Scientist: An aspartate stands out among the alanines of a helix near the start of our target, a putative 4-hydroxy-4-methyl-2-oxoglutarate aldolase from Gammaproteobacteria.

The target sequence is: MTTESVPVALIDAYRGIAASTIGHVLQEGHIHGLPPLVADVHIVGRVTTAQIHAPDGGVLRDALIASQPGDVLVVANSGEANCACWGELRTIAARIKGLTGVVIDGPVTDVRALRTLGLPIFCSGVSAYTTRPLGEQGTVNVPVTIRGVRVQPGDLLVADDDGIYVLSPQQAGELLARLQSKEAADATRRAELQARLDQLVGS

The starting binder, a nanobody, is: QVQLVETGGGLVQPGGSLRLSCTASGFAFSLFLMTWYRQAPGKQRELVAVILADGSGANYTDSVRGRFTISRDNTKNMVYLQMNSLKPEDTAVYYCNVKGYRSWGQGTQVTVSS

Modelled complex:
């Protein structure tokens, strides 16, 4: 029986699956244009969502409270595009909460601090113009659309330097075997090609 | 905490056989690919074989294809490597591994010599 939320065992199984491997199999669920702030990342987690309307970012406090350790928070924005909703204090709070990472449809701020705090952050850029904690608009843990991709709480998110893929719990379960088969075939081919390359380079 | 324990290595003559075992714990074993690697003295660790989570398929590198067989028992959380027609070049420490975790066991030594 599947649930509305991806089970932990399935999250763990996807730790070995690259975003690009998912991209070989699935056309939908690719969130583009949100590179990691600090390179050399690979995260897998259960999605929790927030919808903000910049410059009102107040709902993000509620989103952090509602999240669980290991979650990836996905923030969609229906307001001003150049308004940063995420900075140092929210990053520290996310680290305390045990979030695996965040995906923000928009800019972030405090980047000197963010680069040292160790939370994977995917975002569109940086801005000194920031949200206010008004709390008059926004929702938590509802379906959102981010860069044309429908994202639901409880989905599986896989993200690395190549991009972000979101899978429903059902897709994650159904596709795991195919993705693992692709990974297995690539692993043996990679080893064979690497051995040939090593011989040519004079190893 | 992921733990991998390899056993079954030993000294064998060329042409002989060995069966390696790996006991795995700390993760949902039946959902993961399992791999065997080996490392000869002074060389980098190299892939030997990969088996799908349900055991329905396996891949091998060219150096071992046709001689080695990887298998698994998901009821016991074990993965095996049956090594036949062993050659001196197969001498190495053999490791099982699970992708996505950076945990390695102590390995098991296989030595092929007359």
């Amino acid at each position: 029986m599947t649930t509305e939320s991806v089970p932990v065992a399935l999250i763990d199984a996807y730790r070995g699956i690259a975003a690009s491997t998912i991209g070989h199999v699935l056309q939908e669920g690719h969130i583009h244009g949100l590179p990691p702030l600090v390179a050399d990342v690979h995260i897998v987690g259960r999605v929790t969502t927030a919808q903000i309307h910049a410059p009102d970012g107040g709902v993000l406090r509620d989103a952090l409270i509602a999240s669980q350790p290991g979650d990836v928070l996905v923030v969609a924005n229906s307001g001003e595009a150049n308004c940063a909703c995420w900075g140092e204090l929210r990053t520290i709070a996310a680290r305390i909460k045990g979030l695996t990472g965040v995906v923000i449809d928009g800019p972030v701020t405090d980047v000197r601090a963010l680069r040292t705090l160790g939370l994977p952050i995917f975002c569109s850029g940086v801005s000194a113009y920031t949200t206010r904690p008004l709390g008059e608009q926004g929702t938590v843990n509802v379906p959102v659309t981010i860069r044309g991709v429908r994202v639901q709480p409880g989905d599986l998110l896989v993200a690395d330097d190549d991009g972000i893929y979101v899978l429903s719990p059902q897709q994650a379960g159904e596709l795991l075997a195919r993705l693992q088969s692709k990974e297995a075939a690539d692993a043996t081919r990679r080893a064979e090609l690497q051995a040939r390359l090593d011989q040519l380079v004079g190893s | 905490q992921v733990q991998l324990v390899e056993t079954g290595g030993g000294l064998v003559q060329p042409g002989g056989s060995l069966r390696l075992s790996c006991t795995a714990s700390g993760f949902a074993f039946s959902l993961f690919l399992m791999t065997w690697y080996r490392q000869a003295p002074g060389k980098q660790r190299e892939l030997v074989a990969v088996i799908l989570a349900d055991g329905s398929g396996a891949n091998y590198t060219d150096s071992v294809r046709g001689r080695f067989t990887i298998s698994r028992d998901n009821t016991k959380n074990m993965v095996y490597l049956q090594m036949n027609s062993l050659k001196p070049e197969d001498t190495a420490v053999y490791y099982c591994n699970v992708k996505g975790y950076r945990s390695w066991g102590q390995g098991t030594q296989v030595t092929v010599s007359s």

Colleague: That aspartate is D12, numbering each chain sequentially rather than by an antibody scheme. The site spans its helix and another carrying Q180 through E192. Every structure and effect here comes from computation, not measurement.

Scientist: What does L31P, in the binder's CDR1, do to affinity?

Colleague: It is predicted to reduce it sharply. L31 rests against the target's A9 and L176, and its backbone hydrogen-bonds to Q180. The variant has no reliable pose, but proline restricts the backbone and lacks an amide hydrogen, so it may disrupt that arrangement.

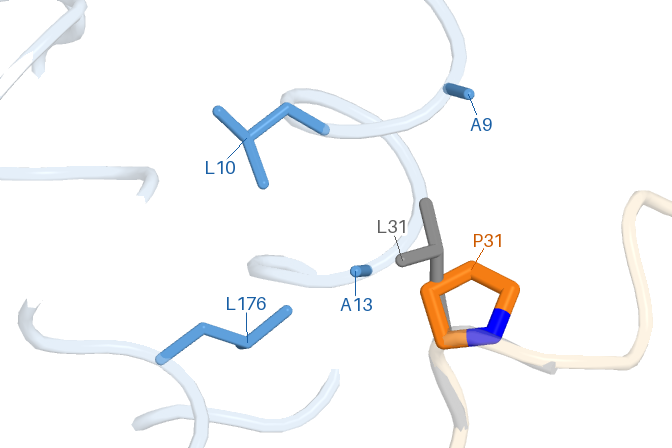
L31P laid onto the earlier pose, with the old side chain gray, the new one orange, and target residues A9, L10, A13 and L176 blue. Each close-up shows one of several predicted models, with close polar atoms joined by dashes; only those that persist from model to model count as bonds in the text.

Scientist: Would L31S/N59I help or hurt the interaction?

Colleague: Hurt it badly, by prediction, again leaving no dependable pose. Serine gives up leucine's nonpolar bulk. In CDR2, isoleucine removes the amide of N59, which hydrogen-bonds to the target's A184 backbone and lies against T188. Either replacement could be responsible.

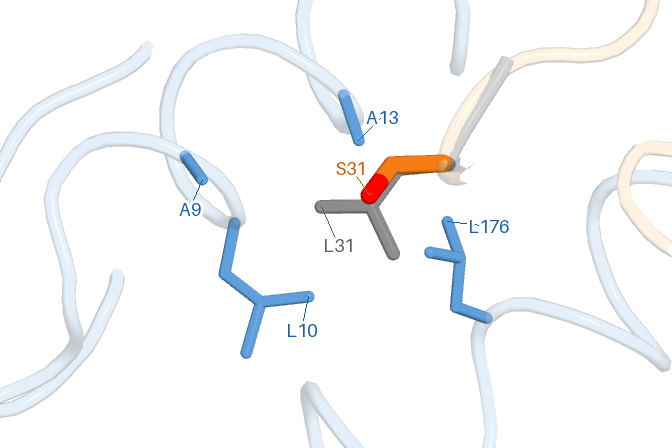
L31S laid onto the earlier pose, near target residues A9, L10, A13 and L176.

Scientist: Is L33N, in CDR1, favourable or unfavourable for binding?

Colleague: Strongly favourable in the prediction, so this design becomes the current lead. Leucine lies against the target's Q180 and A184. Asparagine gives up A184 but stays against Q180 and hydrogen-bonds to its backbone, while the binder's L31 gains contact with A13. A small amide probably suits this spot because it can pair with exposed backbone, which leucine's side chain cannot.

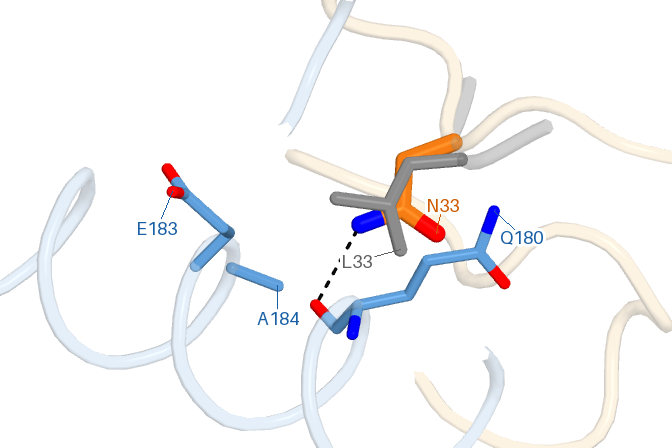
L33N beside target residues Q180, E183 and A184.

Scientist: Does F32H/A53P compromise binding relative to the current lead?

Colleague: No, it's a predicted improvement, and both replacements carry forward. In CDR1, F32 only leans on the target's D12 and A13, whereas histidine keeps A13 and hydrogen-bonds to the D12 backbone. In CDR2, proline settles against Q180, which alanine hardly reaches. The binder's Y101 and the backbone of its A28 also gain hydrogen bonds to D12. I can't divide the credit between the replacements.

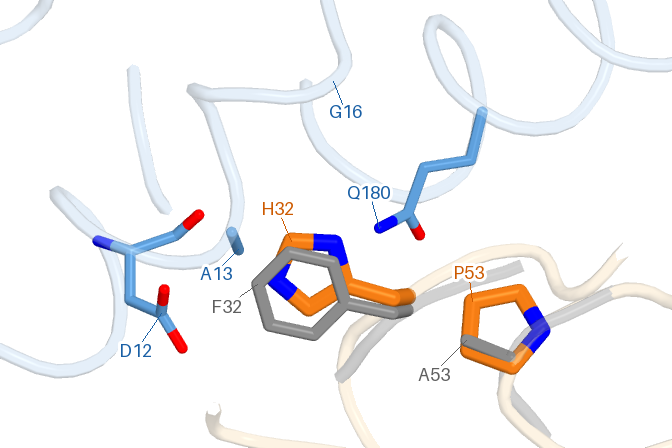
F32H/A53P with target residues D12, A13, G16 and Q180.

Scientist: Does A28I, also in CDR1, make this a weaker binder?

Colleague: Not weaker; it's predicted to be stronger, and it joins the current lead. The backbone hydrogen bond to the target's D12 remains, and isoleucine adds packing against A9 and D12. It appears to cover helix surface that alanine is too short to reach.

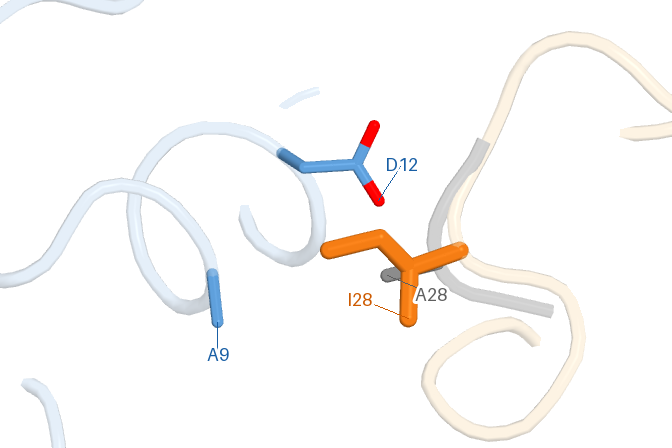
A28I beside target residues A9 and D12.

Scientist: What happens to affinity with P53I?

Colleague: The predicted affinity falls steeply. Proline sits against the target's Q180, while isoleucine only grazes it. Being nonpolar is evidently not enough, and proline's compact ring may also hold CDR2 in a useful shape.

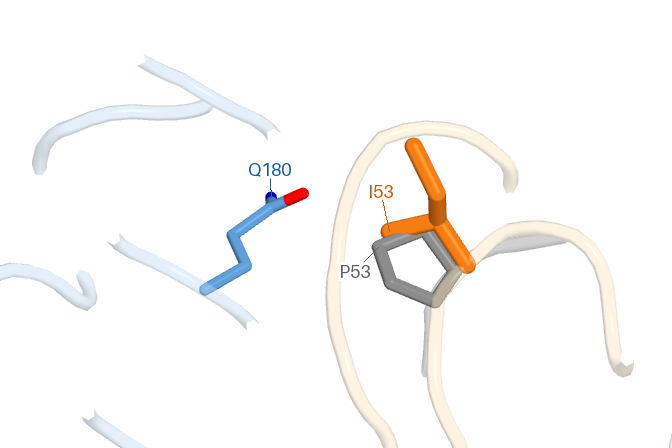
P53I beside target residue Q180.

Scientist: Would P53D help or hurt?

Colleague: It's expected to hurt a great deal. No trustworthy pose emerges, so I can only infer why: aspartate removes the ring that meets the target's Q180 and introduces a charge that would be costly to bury.

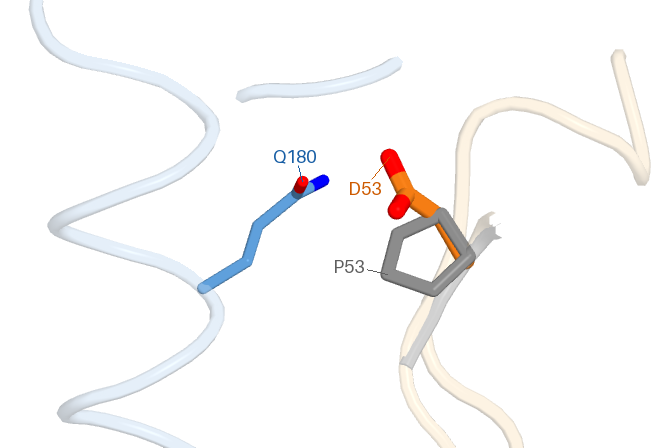
P53D laid onto the earlier pose, near target residue Q180.

Scientist: Is H32Y favourable or unfavourable?

Colleague: Very unfavourable, as modelled. In the current lead, H32 hydrogen-bonds to both the backbone and the side chain of the target's D12. Tyrosine keeps the backbone bond and the packing on D12 and A13, but loses the side-chain bond. The binder's L52 gains contact with S181, yet its I28 loses hold of A9 and D12, suggesting that the larger ring shifts CDR1.

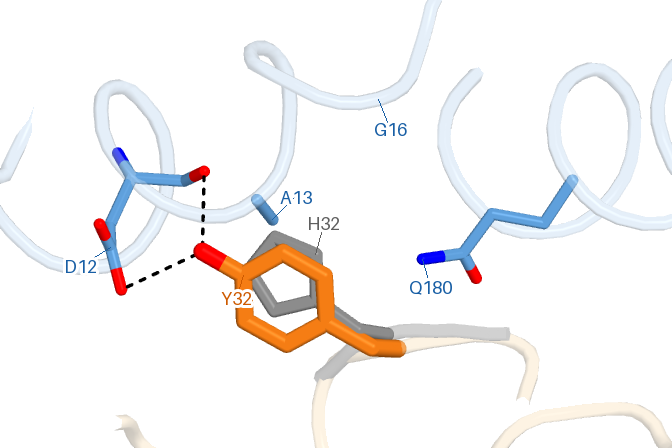
H32Y with target residues D12, A13, G16 and Q180.

Scientist: Does I28E/Y101Q compromise binding?

Colleague: Yes, severely, according to the prediction. Glutamate keeps its contacts with the target's D12 but loses A9, and it places an acid near an acid. In CDR3, Y101 hydrogen-bonds to D12 and lies against R15, whereas glutamine makes no lasting contact. Both losses could contribute.

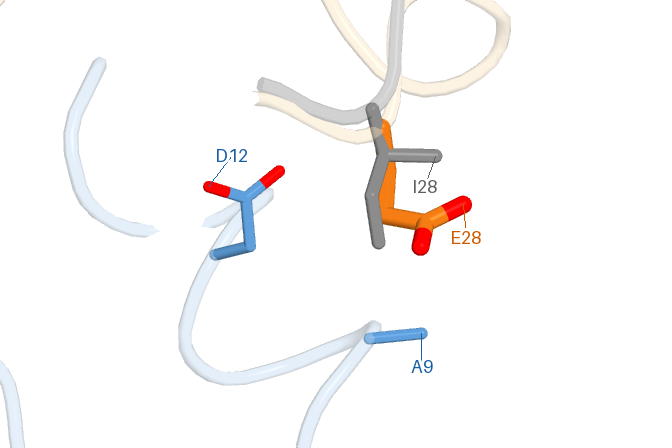
I28E beside target residues A9 and D12.

Scientist: Does F27Y/Y101L give a weaker binder?

Colleague: Yes, a much weaker one is predicted. Binder position 27, in CDR1, only brushes the target's D12 with either ring. Leucine at 101 still meets R15 but cannot hydrogen-bond to D12, and the binder's K99 loses contact with G16. The contacts point toward Y101L, though this pair doesn't isolate it.

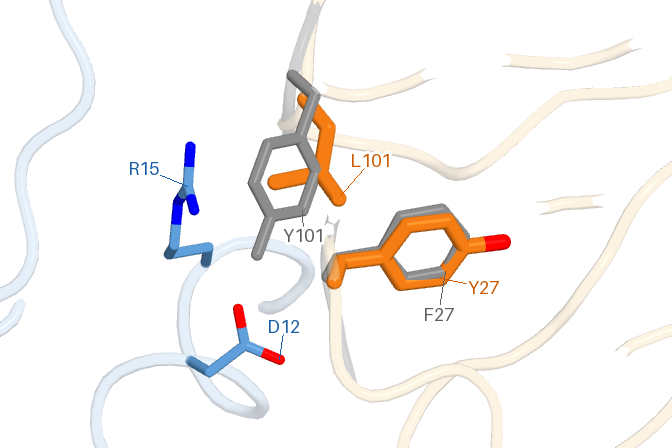
F27Y/Y101L with target residues D12 and R15.

Scientist: What does Y101K alone do to affinity?

Colleague: It greatly reduces the computed affinity. Lysine forms a salt bridge with the target's D12, but brings its positive charge close to R15. The binder's R102 also loses its salt bridge to D40, and L31 loses A13. Tyrosine probably fits because it can bond to the acid and lie against the arginine without carrying a charge.

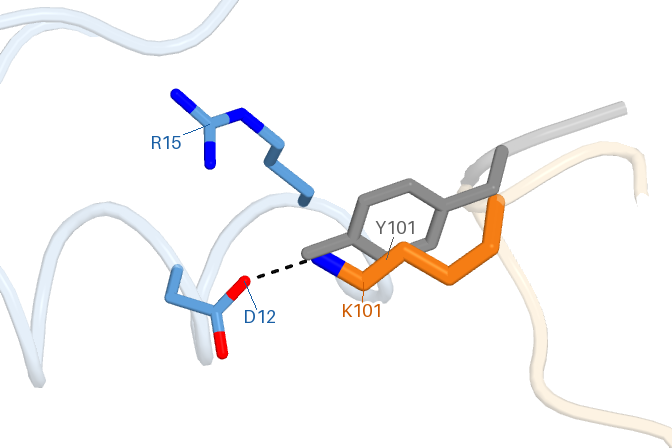
Y101K beside target residues D12 and R15.

Scientist: Would I28F help or hurt?

Colleague: Neither, really; predicted binding is about the same, and isoleucine stays. Phenylalanine preserves the contacts with the target's A9 and D12, including the backbone bond, and also reaches V8. The position seems to tolerate more nonpolar bulk without rewarding it.

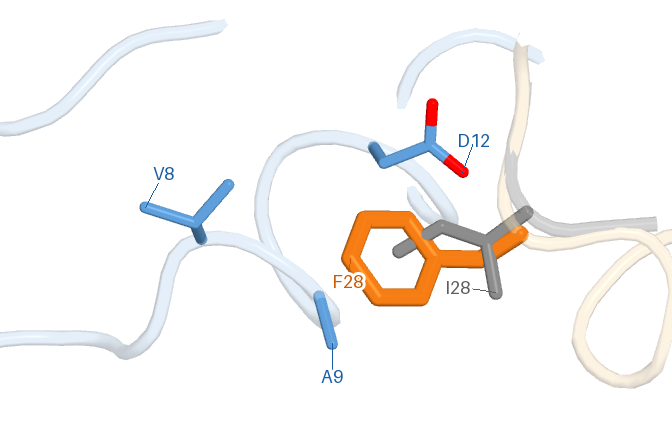
I28F beside target residues V8, A9 and D12.

Scientist: Is F27M/Y101N favourable or unfavourable?

Colleague: Unfavourable in the model. Methionine, like phenylalanine, scarcely meets the target's D12. Asparagine at 101 keeps no stable contact, probably being too short to span D12 and R15 as tyrosine does. The binder's K99 gains packing on E183, but the design still falls behind, and I can't exclude a cost from F27M.

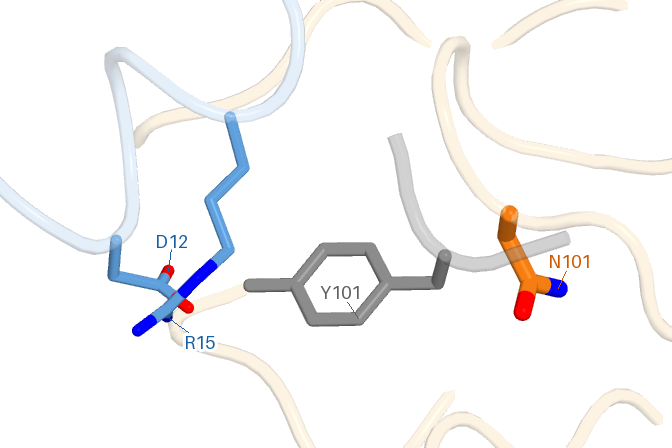
Y101N beside target residues D12 and R15.

Scientist: Does N59G compromise binding?

Colleague: No, it roughly matches the current lead in predicted binding, and asparagine stays. Glycine loses the hydrogen bond to the target's A184 backbone and most of the contact with T188, so those seem dispensable. That casts suspicion on L31S in the earlier L31S/N59I design, although isoleucine could cause trouble that glycine doesn't.

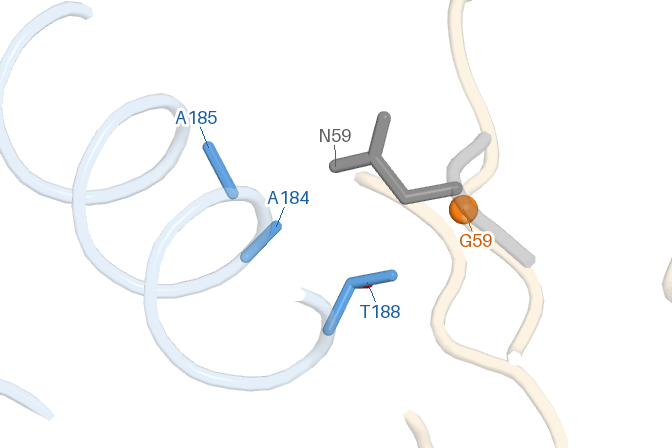
N59G near target residues A184, A185 and T188.

Scientist: Is the binder weaker with P53Y?

Colleague: Yes, it's predicted to be weaker. Tyrosine keeps contact with the target's Q180 and adds A177, but the binder's framework residue D62 loses its packing and backbone hydrogen bond with E192. The bulky ring may tilt the binder, trading a local gain for a distant loss.

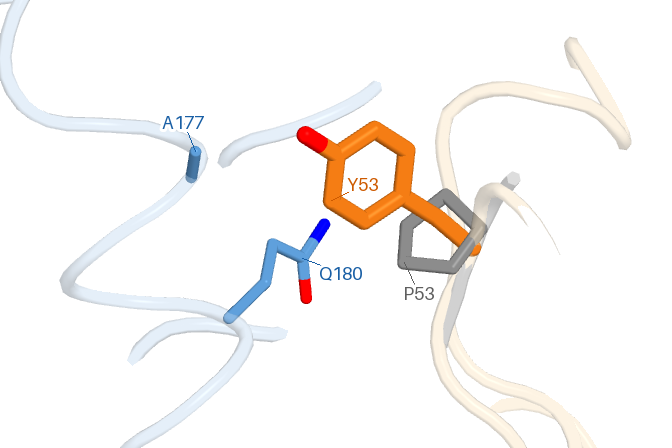
P53Y beside target residues A177 and Q180.

Scientist: What does L52Y/G100P do to affinity?

Colleague: The prediction is a large drop, with no credible pose. In CDR2, L52 only skims the target's Q180, S181 and A184, and tyrosine may be too big there. In CDR3, the G100 backbone hydrogen-bonds to R15, an arrangement proline could distort. Their effects can't be separated.

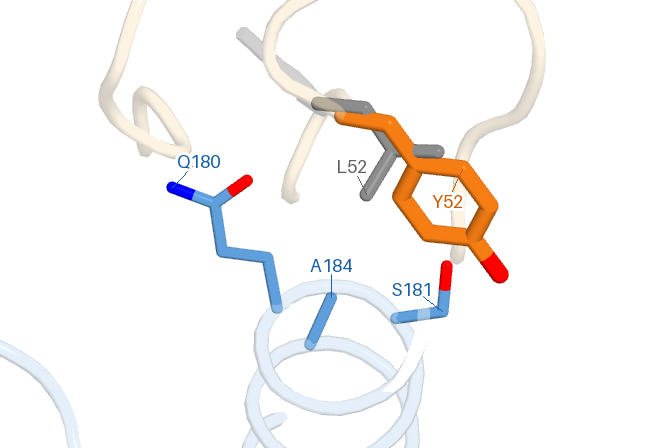
L52Y laid onto the earlier pose, near target residues Q180, S181 and A184.

Scientist: Which design comes out best overall?

Colleague: The one carrying A28I/F32H/L33N/A53P. It has a confidently modelled interface and is predicted to bind far better than the starting nanobody.

Its sequence is: QVQLVETGGGLVQPGGSLRLSCTASGFIFSLHNMTWYRQAPGKQRELVAVILPDGSGANYTDSVRGRFTISRDNTKNMVYLQMNSLKPEDTAVYYCNVKGYRSWGQGTQVTVSS

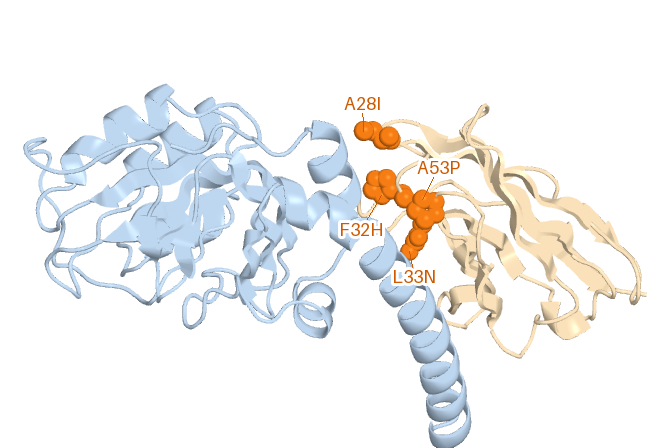
The final complex, with the target pale blue, the binder pale orange, and side chains that differ from the start as orange spheres.

Scientist: So what does this target want from a binder?

Colleague: The predictions favour surrounding the target's D12 with hydrogen-bond partners: histidine at binder position 32, tyrosine at 101, and the backbone at 28. Beside them, they favour nonpolar side chains over the target's A9, with isoleucine or phenylalanine at 28 and leucine at 31. At the target's Q180, they favour a small amide at binder position 33 to bond with the backbone and a compact proline at 53.

The modelled interface also uses salt bridges from the binder's K99 to E183 and R102 to D40, and framework contacts from L47 to A187 and A191, though no replacement probes these directly. The binder's N59 appears to matter little.

The predictions argue against proline at 31, tyrosine at 32, a positive charge at 101 beside the target's R15, and larger or acidic side chains at 53. An added contact is no guarantee of progress, since it can come at the expense of others across the interface.